# Side-chain mutations in a minibinder against 3,4-dihydroxy-2-butanone 4-phosphate synthase

A surface that mixes exposed hydrophobic side chains with carboxylates and loop backbone asks a binder to cover the nonpolar groups without stranding the polar ones. The site considered here, on 3,4-dihydroxy-2-butanone 4-phosphate synthase from *Shewanella frigidimarina*, poses this problem to a 94-residue minibinder. All structures and outcomes are computed predictions, untested by experiment.

Target sequence: MNQLSLLAEFGEPITRVENALAALREGRGVLLLDDEDRENEGDIIYSVEHLTTAQMALMIRECSGIVCLCLTDEHANKLQLPPMVINNNSANQTAFTISIEAKHGVTTGVSAQDRVTTIKTAANRDAKASDLAHPGHVFPLRARAGGVMSRRGHTEGTVDLMQMAGLMPAGVLCELANEDGSMAKTPEIIAFGLKHNMPVLTIEDMVMYRNQYDLKLA

Starting binder: GREERLEYMRGVKRYLRRVFHRLVDSENIDDIFEDIYDQAMKRVNPNFVPTPGDEVGESFIVEGLTDEETESKVFKVFMQKLYSTGDIKFEADV

The two are predicted to dock like this:
């Protein structure tokens, strides 16, 4: 079964986005799939605003292990986060910066609690570059201006979701994986969402939603 | 016990391999990974004896450090070496 047929049983595109926004406002996570002809992966997404240590622990256990902090470009500039590598050859040009760790309030930086402390330190409205050490166990990503309308990536989807939910414009993501280490696909992502009470939506749903949402704001 | 610590450190190497494979695309990716990992471990434990793949040995356990402390130190040295390499083709997308 393809992505569209599996998701149709869970509502229309606009409804799937509205359910995700409601979940995020309640402090729950959501699962965001990108296009089948892109990465064809599903990421767990939590708001920084409501992030808990238990949620981070779940993410560490169930995902790829690269815990990313999605930030606006403006916030990443404030933190003075250079690109992780000089030559970014990736097909989708994901804007990784050097990894981060809080200078204060952590020990090794490895634990779920330490990663939450790092994330909240970095995403704080008043955060300064001097609050962070490098490298660390959290991987910032710069969201492109324009969000999913400019780049159909999980990074942009995360920041768009937070903004549309009325939350601070920062979220965490990590790719859901299967027990054997392979990346989870749509059937496994849906099963995980049902098990953990997480709505499932796609980047395409968000583009459709943004088209209506942006027209209302114009 | 000791067996659990060795299994933890096997997990650390597997984790670093996943991170490396998500960030880097190279023809000799596994050999490059092993070289950088071994250098990072040697920096943290001068007595480290490299083993290939998922094999672990006694030198993976660092006397005087918890396994979490060892993981953190190895990770940081590994990432510093990765950042400085320059010629590795970066491939990561999420």
């Amino acid at each position: 079964m393809n992505q569209l047929s599996l998701l149709a049983e869970f509502g229309e595109p606009i409804t799937r986005v509205e359910n995700a926004l409601a979940a995020l406002r309640e402090g729950r996570g959501v699962l965001l799939l990108d296009d089948e002809d892109r990465e064809n992966e599903g990421d767990i997404i939590y708001s920084v605003e409501h992030l808990t240590t238990a949620q981070m622990a779940l993410m560490i256990r169930e995902c790829s292990g690269i815990v990313c902090l999605c930030l606006t470009d403006e916030h990443a500039n404030k933190l003075q986060l250079p690109p992780m590598v000089i030559n970014n050859n990736s097909a989708n040009q994901t804007a990784f910066t050097i990894s981060i760790e809080a200078k204060h309030g952590v020990t090794t930086g490895v634990s779920a609690q330490d990663r939450v402390t790092t994330i909240k330190t970095a995403a704080n409205r008043d955060a300064k570059a001097s609050d962070l050490a490098h490298p660390g166990h959290v991987f910032p990503l710069r969201a492109r201006a324009g969000g999913v309308m400019s780049r159909r990536g999980h990074t942009e989807g995360t920041v768009d979701l937070m903004q549309m939910a009325g939350l601070m414009p920062a979220g965490v993501l990590c790719e859901l994986a299967n027990e054997d280490g392979s990346m989870a696909k749509t059937p496994e992502i849906i099963a995980f969402g049902l098990k953990h009470n997480m709505p499932v939506l796609t980047i395409e749903d968000m583009v459709m939603y943004r088209n209506q949402y942006d027209l209302k704001l114009a | 016990g000791r067996e659990e610590r060795l299994e933890y450190m096997r997990g650390v190497k597997r984790y670093l391999r996943r991170v490396f494979h998500r960030l880097v695309d190279s023809e000799n990716i596994d050999d490059i990974f092993e070289d950088i990992y071994d250098q990072a471990m040697k920096r943290v434990n001068p007595n480290f004896v490299p083993t290939p793949g998922d094999e672990v040995g006694e030198s993976f356990i660092v006397e005087g450090l918890t396994d979490e402390e060892t993981e953190s130190k190895v990770f940081k040295v590994f990432m510093q070496k990765l950042y400085s390499t320059g010629d590795i083709k970066f491939e990561a997308d999420v």

In the starting binder's helix 1, Y15 and R18 hydrogen-bond to the backbone of target G65 and S64, respectively, while R22 pairs with target E41 and E175. Helix 3 sets F75 against target G136, H137 and F139, and Y83 against target M84, I98 and P135. The binder's C-terminal loop also reaches the target. Each trial mutates the best design so far and is compared with it.

## Trial 1: R22K+G86M

The R22K+G86M variant is predicted to bind more strongly than the starting design. In helix 1, K22 keeps the contacts with target I66 and E175 but loses the salt bridge to E41. In helix 3, M86 lies against target M84 and V85, where glycine made no stable contact. Added hydrophobic burial is a plausible cause, but the pose shifts and neither mutation is tested alone. Both are carried forward.

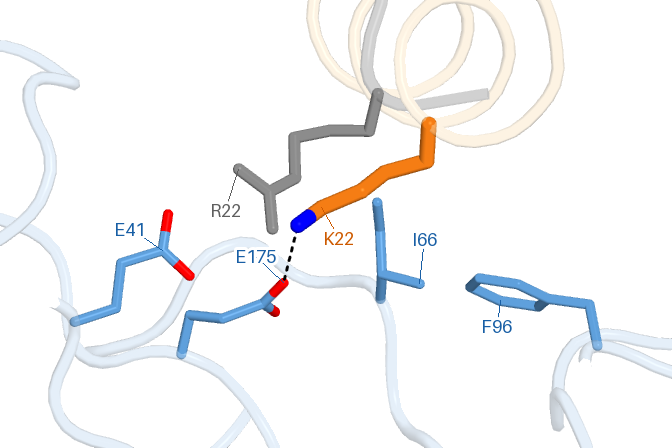
R22K with target E41, I66, F96 and E175, showing the old side chain in gray, the new in orange and target residues in blue. These views use one predicted model apiece and draw its polar contacts as dashes; only those that persist from model to model count as bonds in the text.

## Trial 2: V19I+E71H+S84A

With V19I+E71H+S84A in place, the target is engaged about as well in the model as by the best design so far. Binder residue 19 still rests on target I66 and F139, residue 71 still meets target V110, and residue 84 has no lasting contact. The unchanged partners fit the outcome, and the mutations are dropped.

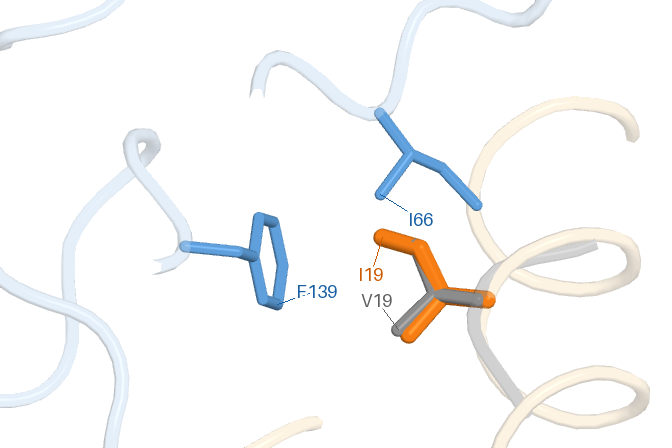
V19I with target I66 and F139.

## Trial 3: E91Q

E91Q leaves predicted affinity about the same. This binder loop residue grazes target Q80 as glutamate and target H134 as glutamine, so its charge probably matters little. E91 stays.

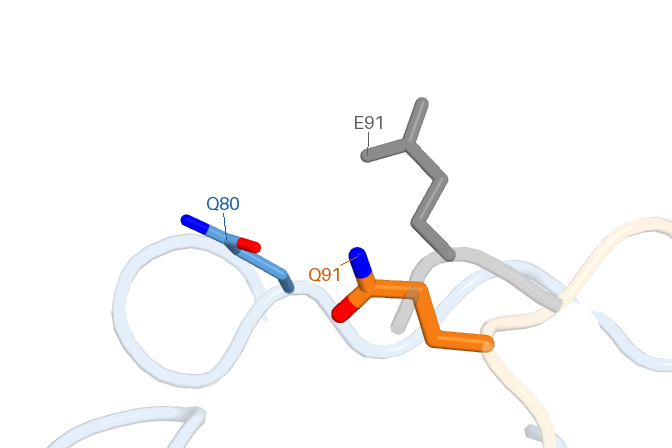
E91Q with target Q80.

## Trial 4: V19I+F90I

The V19I+F90I variant is expected to bind about as strongly as the best design so far. Binder I19 keeps valine's partners, while I90 loses the ring's packing against target I98 and H134. Gains elsewhere, including a hydrogen bond from binder R18 to the target G181 backbone, may compensate. The variant is set aside.

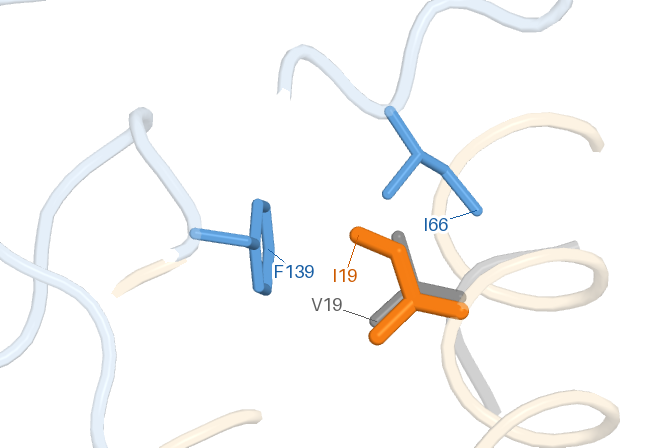
V19I beside target I66 and F139.

## Trial 5: V19I+F90I+A92V

With V19I+F90I+A92V, modelled engagement of the target is slightly better. Binder I19 again meets target I66 and F139, I90 lies on target H134 and P135 in place of I98 and H134, and V92 brushes P135, where alanine had no steady contact. Only A92V separates this variant from trial 4, so the β-branched valine may help seat the loop. All three mutations are carried forward.

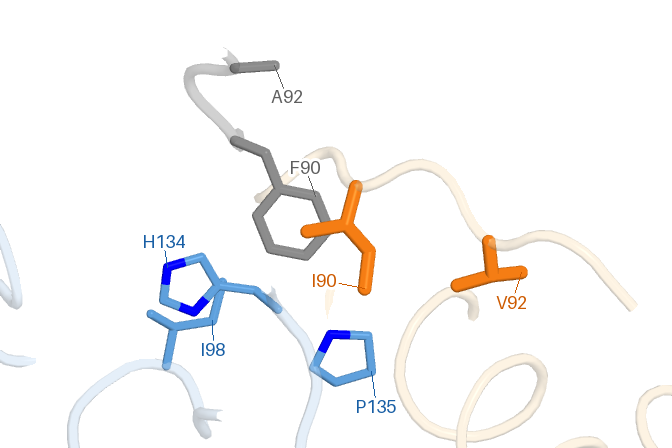
F90I+A92V with target I98, H134 and P135, the old binder superposed on the new pose.

## Trial 6: D35E+E71H+F75L

D35E+E71H+F75L makes predicted binding far weaker, and no reliable pose remains. Beforehand, binder F75 covers target P135, G136, H137 and F139, binder E71 meets target V110, and binder D35 has no steady contact. Since E71H is tolerated in trial 2, loss of the aromatic ring is the leading suspect. None is kept.

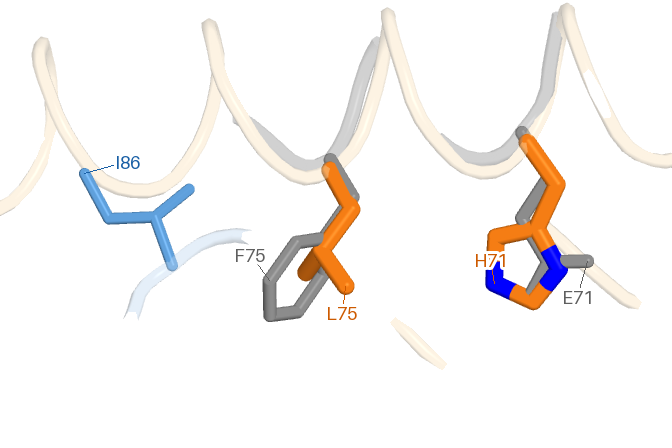
F75L+E71H with target I86, the old binder superposed on the new pose.

## Trial 7: V56I

The V56I variant is computed to bind about as strongly as the best design so far. Neither side chain at this binder loop position holds a target contact, so the extra carbon presumably has nothing to cover. V56 stays.

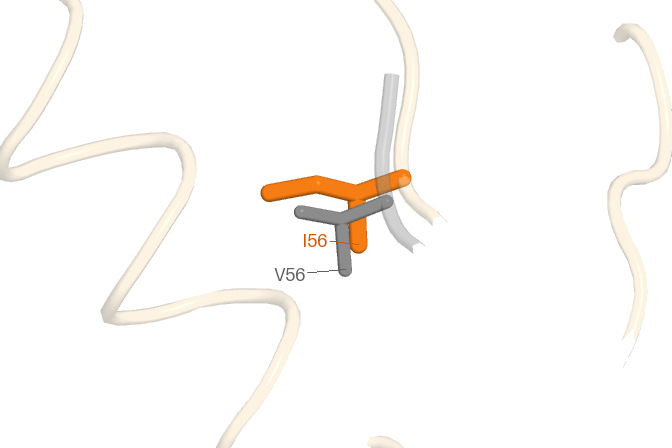
V56I, with no target residue close enough to draw.

## Trial 8: L6I+F75L

With L6I+F75L in place, predicted engagement is far worse, and the binder cannot be placed with confidence. Binder L6 lies outside the interface, which again points to F75L. A branched leucine may be unable to reproduce the flat face that phenylalanine presents to target P135, G136 and H137. Both mutations are discarded.

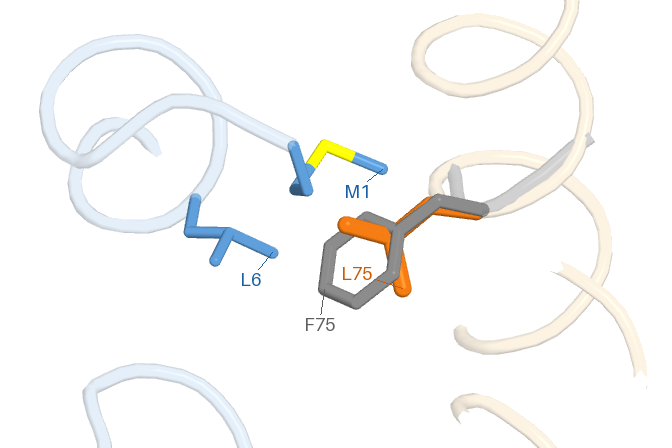
F75L with target M1 and L6, the old binder superposed on the new pose.

## Trial 9: I19V+K22V

I19V+K22V sharply lowers predicted affinity and leaves the pose uncertain. Earlier designs tolerate V19, making K22V the likelier cause. Binder K22 lays its aliphatic stem on target I66 and F96 and pairs its amine with E175, whereas valine has neither the reach nor the charge. The pair is rejected.

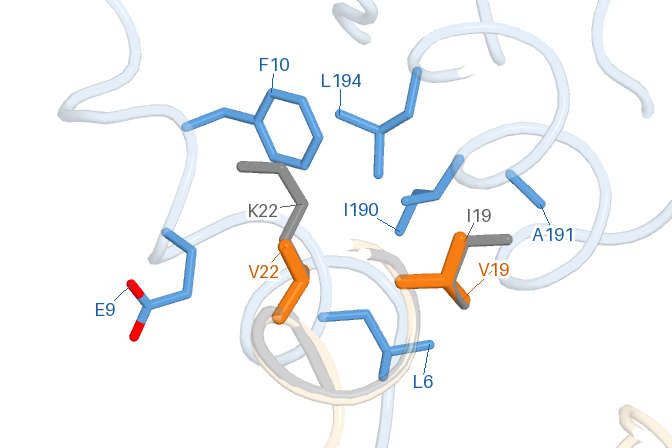
K22V+I19V with target L6, E9, F10, I190, A191 and L194, the old binder superposed on the new pose.

## Trial 10: D87G

The D87G variant is predicted to bind more strongly than the best design so far. Neither residue contacts the target steadily. Elsewhere, binder Y15 moves its packing from target I66 to H137, binder E68 no longer sits near the like charge of target D114, and binder S72 loses its hydrogen bond to target T108. These changes do not clearly explain the gain, though glycine may let the loop after helix 3 turn more easily. D87G is carried forward.

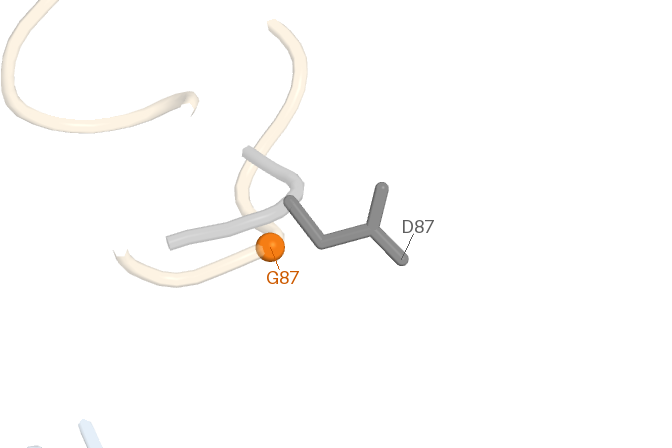
D87G, with no target residue close enough to draw.

## Trial 11: K22R+D30E+F75L

With K22R+D30E+F75L, modelled engagement is far worse, and no dependable pose emerges. Binder K22 bridges target E41 and E175 beforehand, as arginine does in the starting design, and binder D30 has no steady contact. Suspicion therefore falls once more on F75L. The variant is dropped.

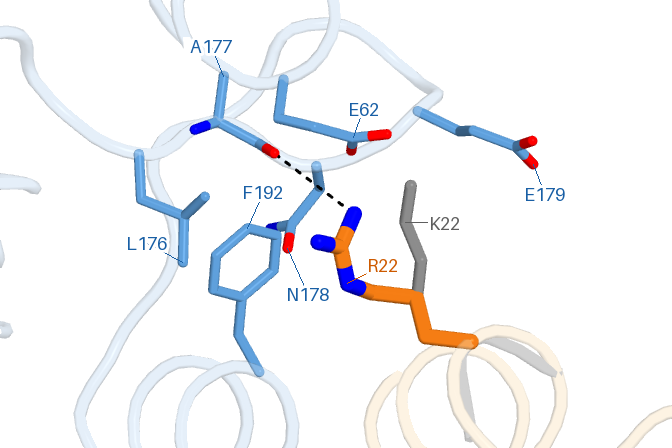
K22R with target E62, L176, A177, N178, E179 and F192, the old binder superposed on the new pose.

## Trial 12: E55D

E55D makes predicted binding neither tighter nor looser. It shortens a binder loop side chain while preserving the charge, and neither form has a stable target partner. E55 stays.

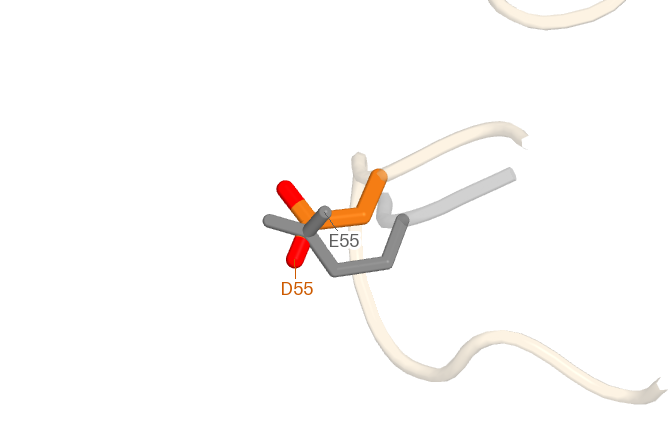
E55D, with no target residue close enough to draw.

## Trial 13: R18A+I90M

The R18A+I90M variant is expected to bind less strongly than the best design so far. Binder R18 hydrogen-bonds to the backbone of target S64 and G181 and lies against S64 and I66, whereas alanine only grazes I66. Binder M90 keeps target P135 and adds H134. The lost arginine contacts are the likelier cause, although the mutations are not separated. Neither is kept.

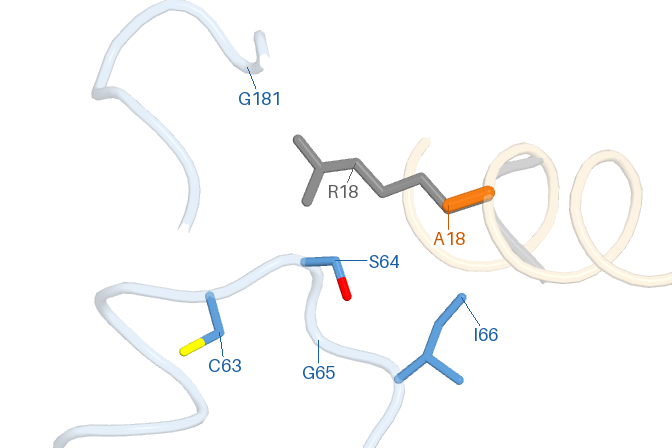
R18A with target C63, S64, G65, I66 and G181.

## Trial 14: F75Q+I90V

With F75Q+I90V in place, computed engagement is far worse, and the pose is unresolved. Both original side chains rest on target P135, with binder F75 extending over target G136 and H137. A flexible, polar glutamine is probably a poor substitute for the ring, though the smaller V90 may also contribute. Both are discarded.

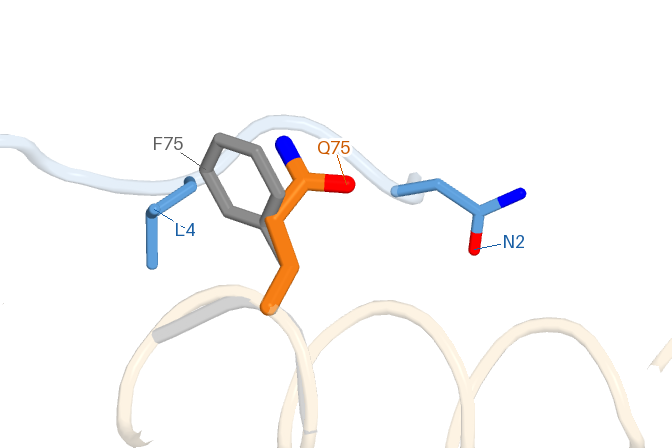
F75Q with target N2 and L4, the old binder superposed on the new pose.

## Trial 15: E55D+T66S

E55D+T66S has little effect on predicted affinity. Both are conservative changes in binder loops, without lasting target contact before or after. Neither is retained.

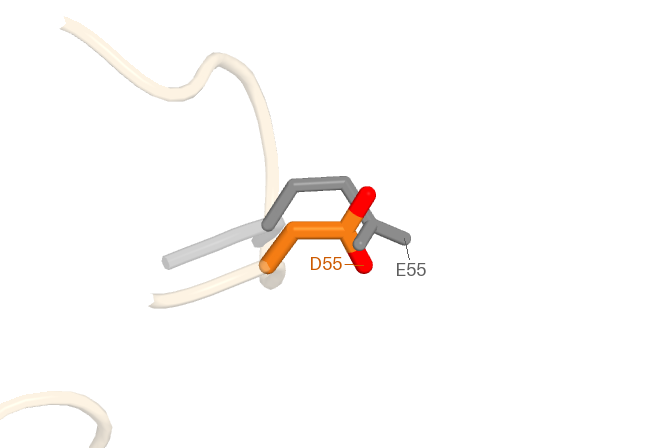
E55D, with no target residue within drawing range.

## Trial 16: S84G

The S84G variant is modelled to bind about as strongly as the best design so far. Like alanine in trial 2, neither serine nor glycine holds a target contact at this helix 3 position, suggesting that the side chain is dispensable. S84 stays.

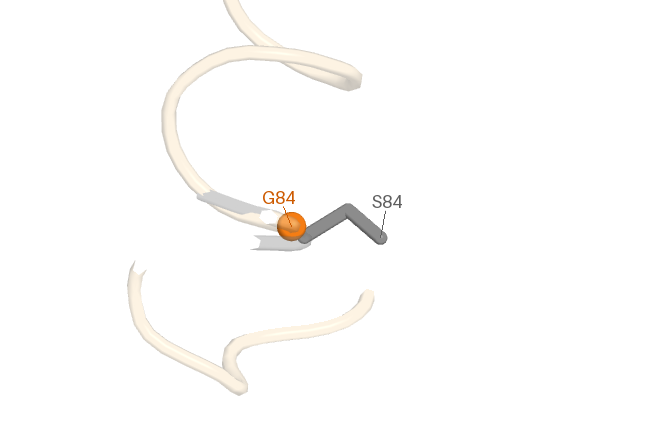
S84G, with no target residue close enough to draw.

## Trial 17: E91T

With E91T in place, predicted engagement is essentially unchanged. Threonine just reaches target H134, where glutamate has no steady contact. As in trial 3, the position appears peripheral, and the mutation is dropped.

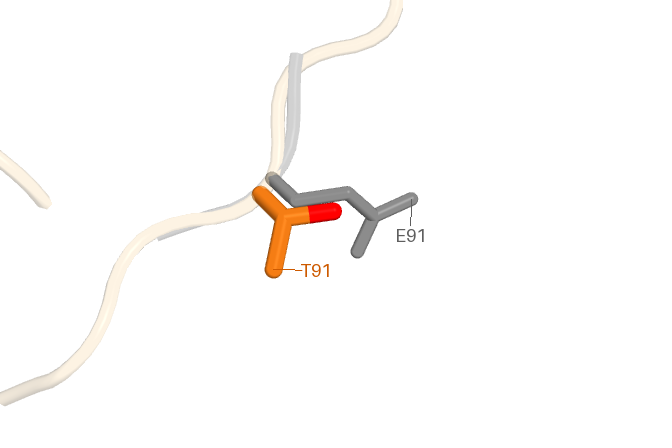
E91T, with no target residue close enough to draw.

## Trial 18: H21R+K22R+D30E

H21R+K22R+D30E leaves predicted binding about as tight as before. Binder R22 keeps target I66, F96 and E175 but loses the salt bridge to E41, while binder residues 21 and 30 stay off the interface. Tolerance of K22R and D30E here strengthens the case against F75L in trial 11. The variant is not adopted.

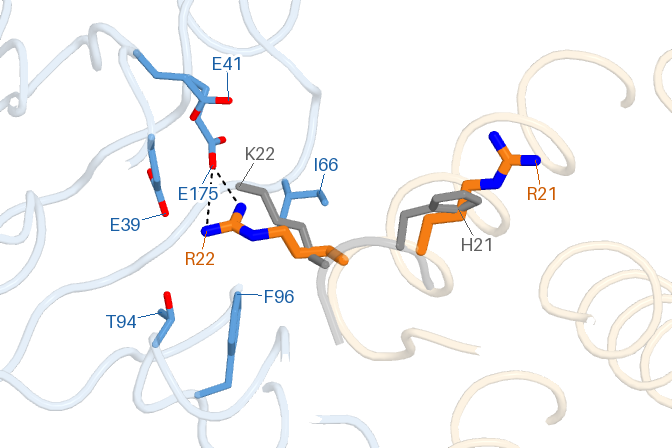
K22R+H21R with target E39, E41, I66, T94, F96 and E175.

## The resulting design

The overall best is the trial 10 design, which carries V19I+R22K+G86M+D87G+F90I+A92V. It is predicted to bind far better than the starting design, with a confidently modelled interface.

Final binder: GREERLEYMRGVKRYLRRIFHKLVDSENIDDIFEDIYDQAMKRVNPNFVPTPGDEVGESFIVEGLTDEETESKVFKVFMQKLYSTMGIKIEVDV

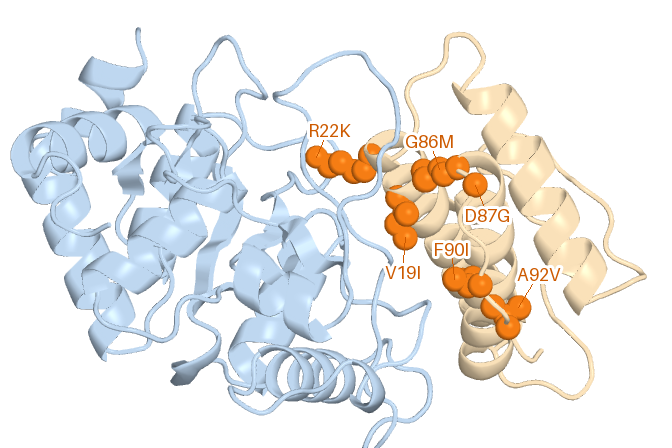
The final complex, with the target in pale blue, the binder in pale orange and side chains that differ from the start as orange spheres.

The predictions favor an interface carried by binder helices 1 and 3. In helix 1, they favor arginine at 18 to hydrogen-bond to target backbone, valine or isoleucine at 19 against target I66 and F139, and lysine or arginine at 22 to cross target I66 and reach E175. In helix 3, they favor phenylalanine at 75, over target P135, G136 and H137. Binder Y15 and Y83 add packing and hydrogen bonds, although no trial varies them.

Toward the binder's C terminus, the favored combination is methionine at 86 near target M84, glycine at 87, and nonpolar residues at 90 and 92 near target P135. Conservative changes away from the interface bring no predicted benefit. The changes to avoid, each tested only alongside others, are leucine or glutamine at 75 and short, uncharged side chains at 18 or 22.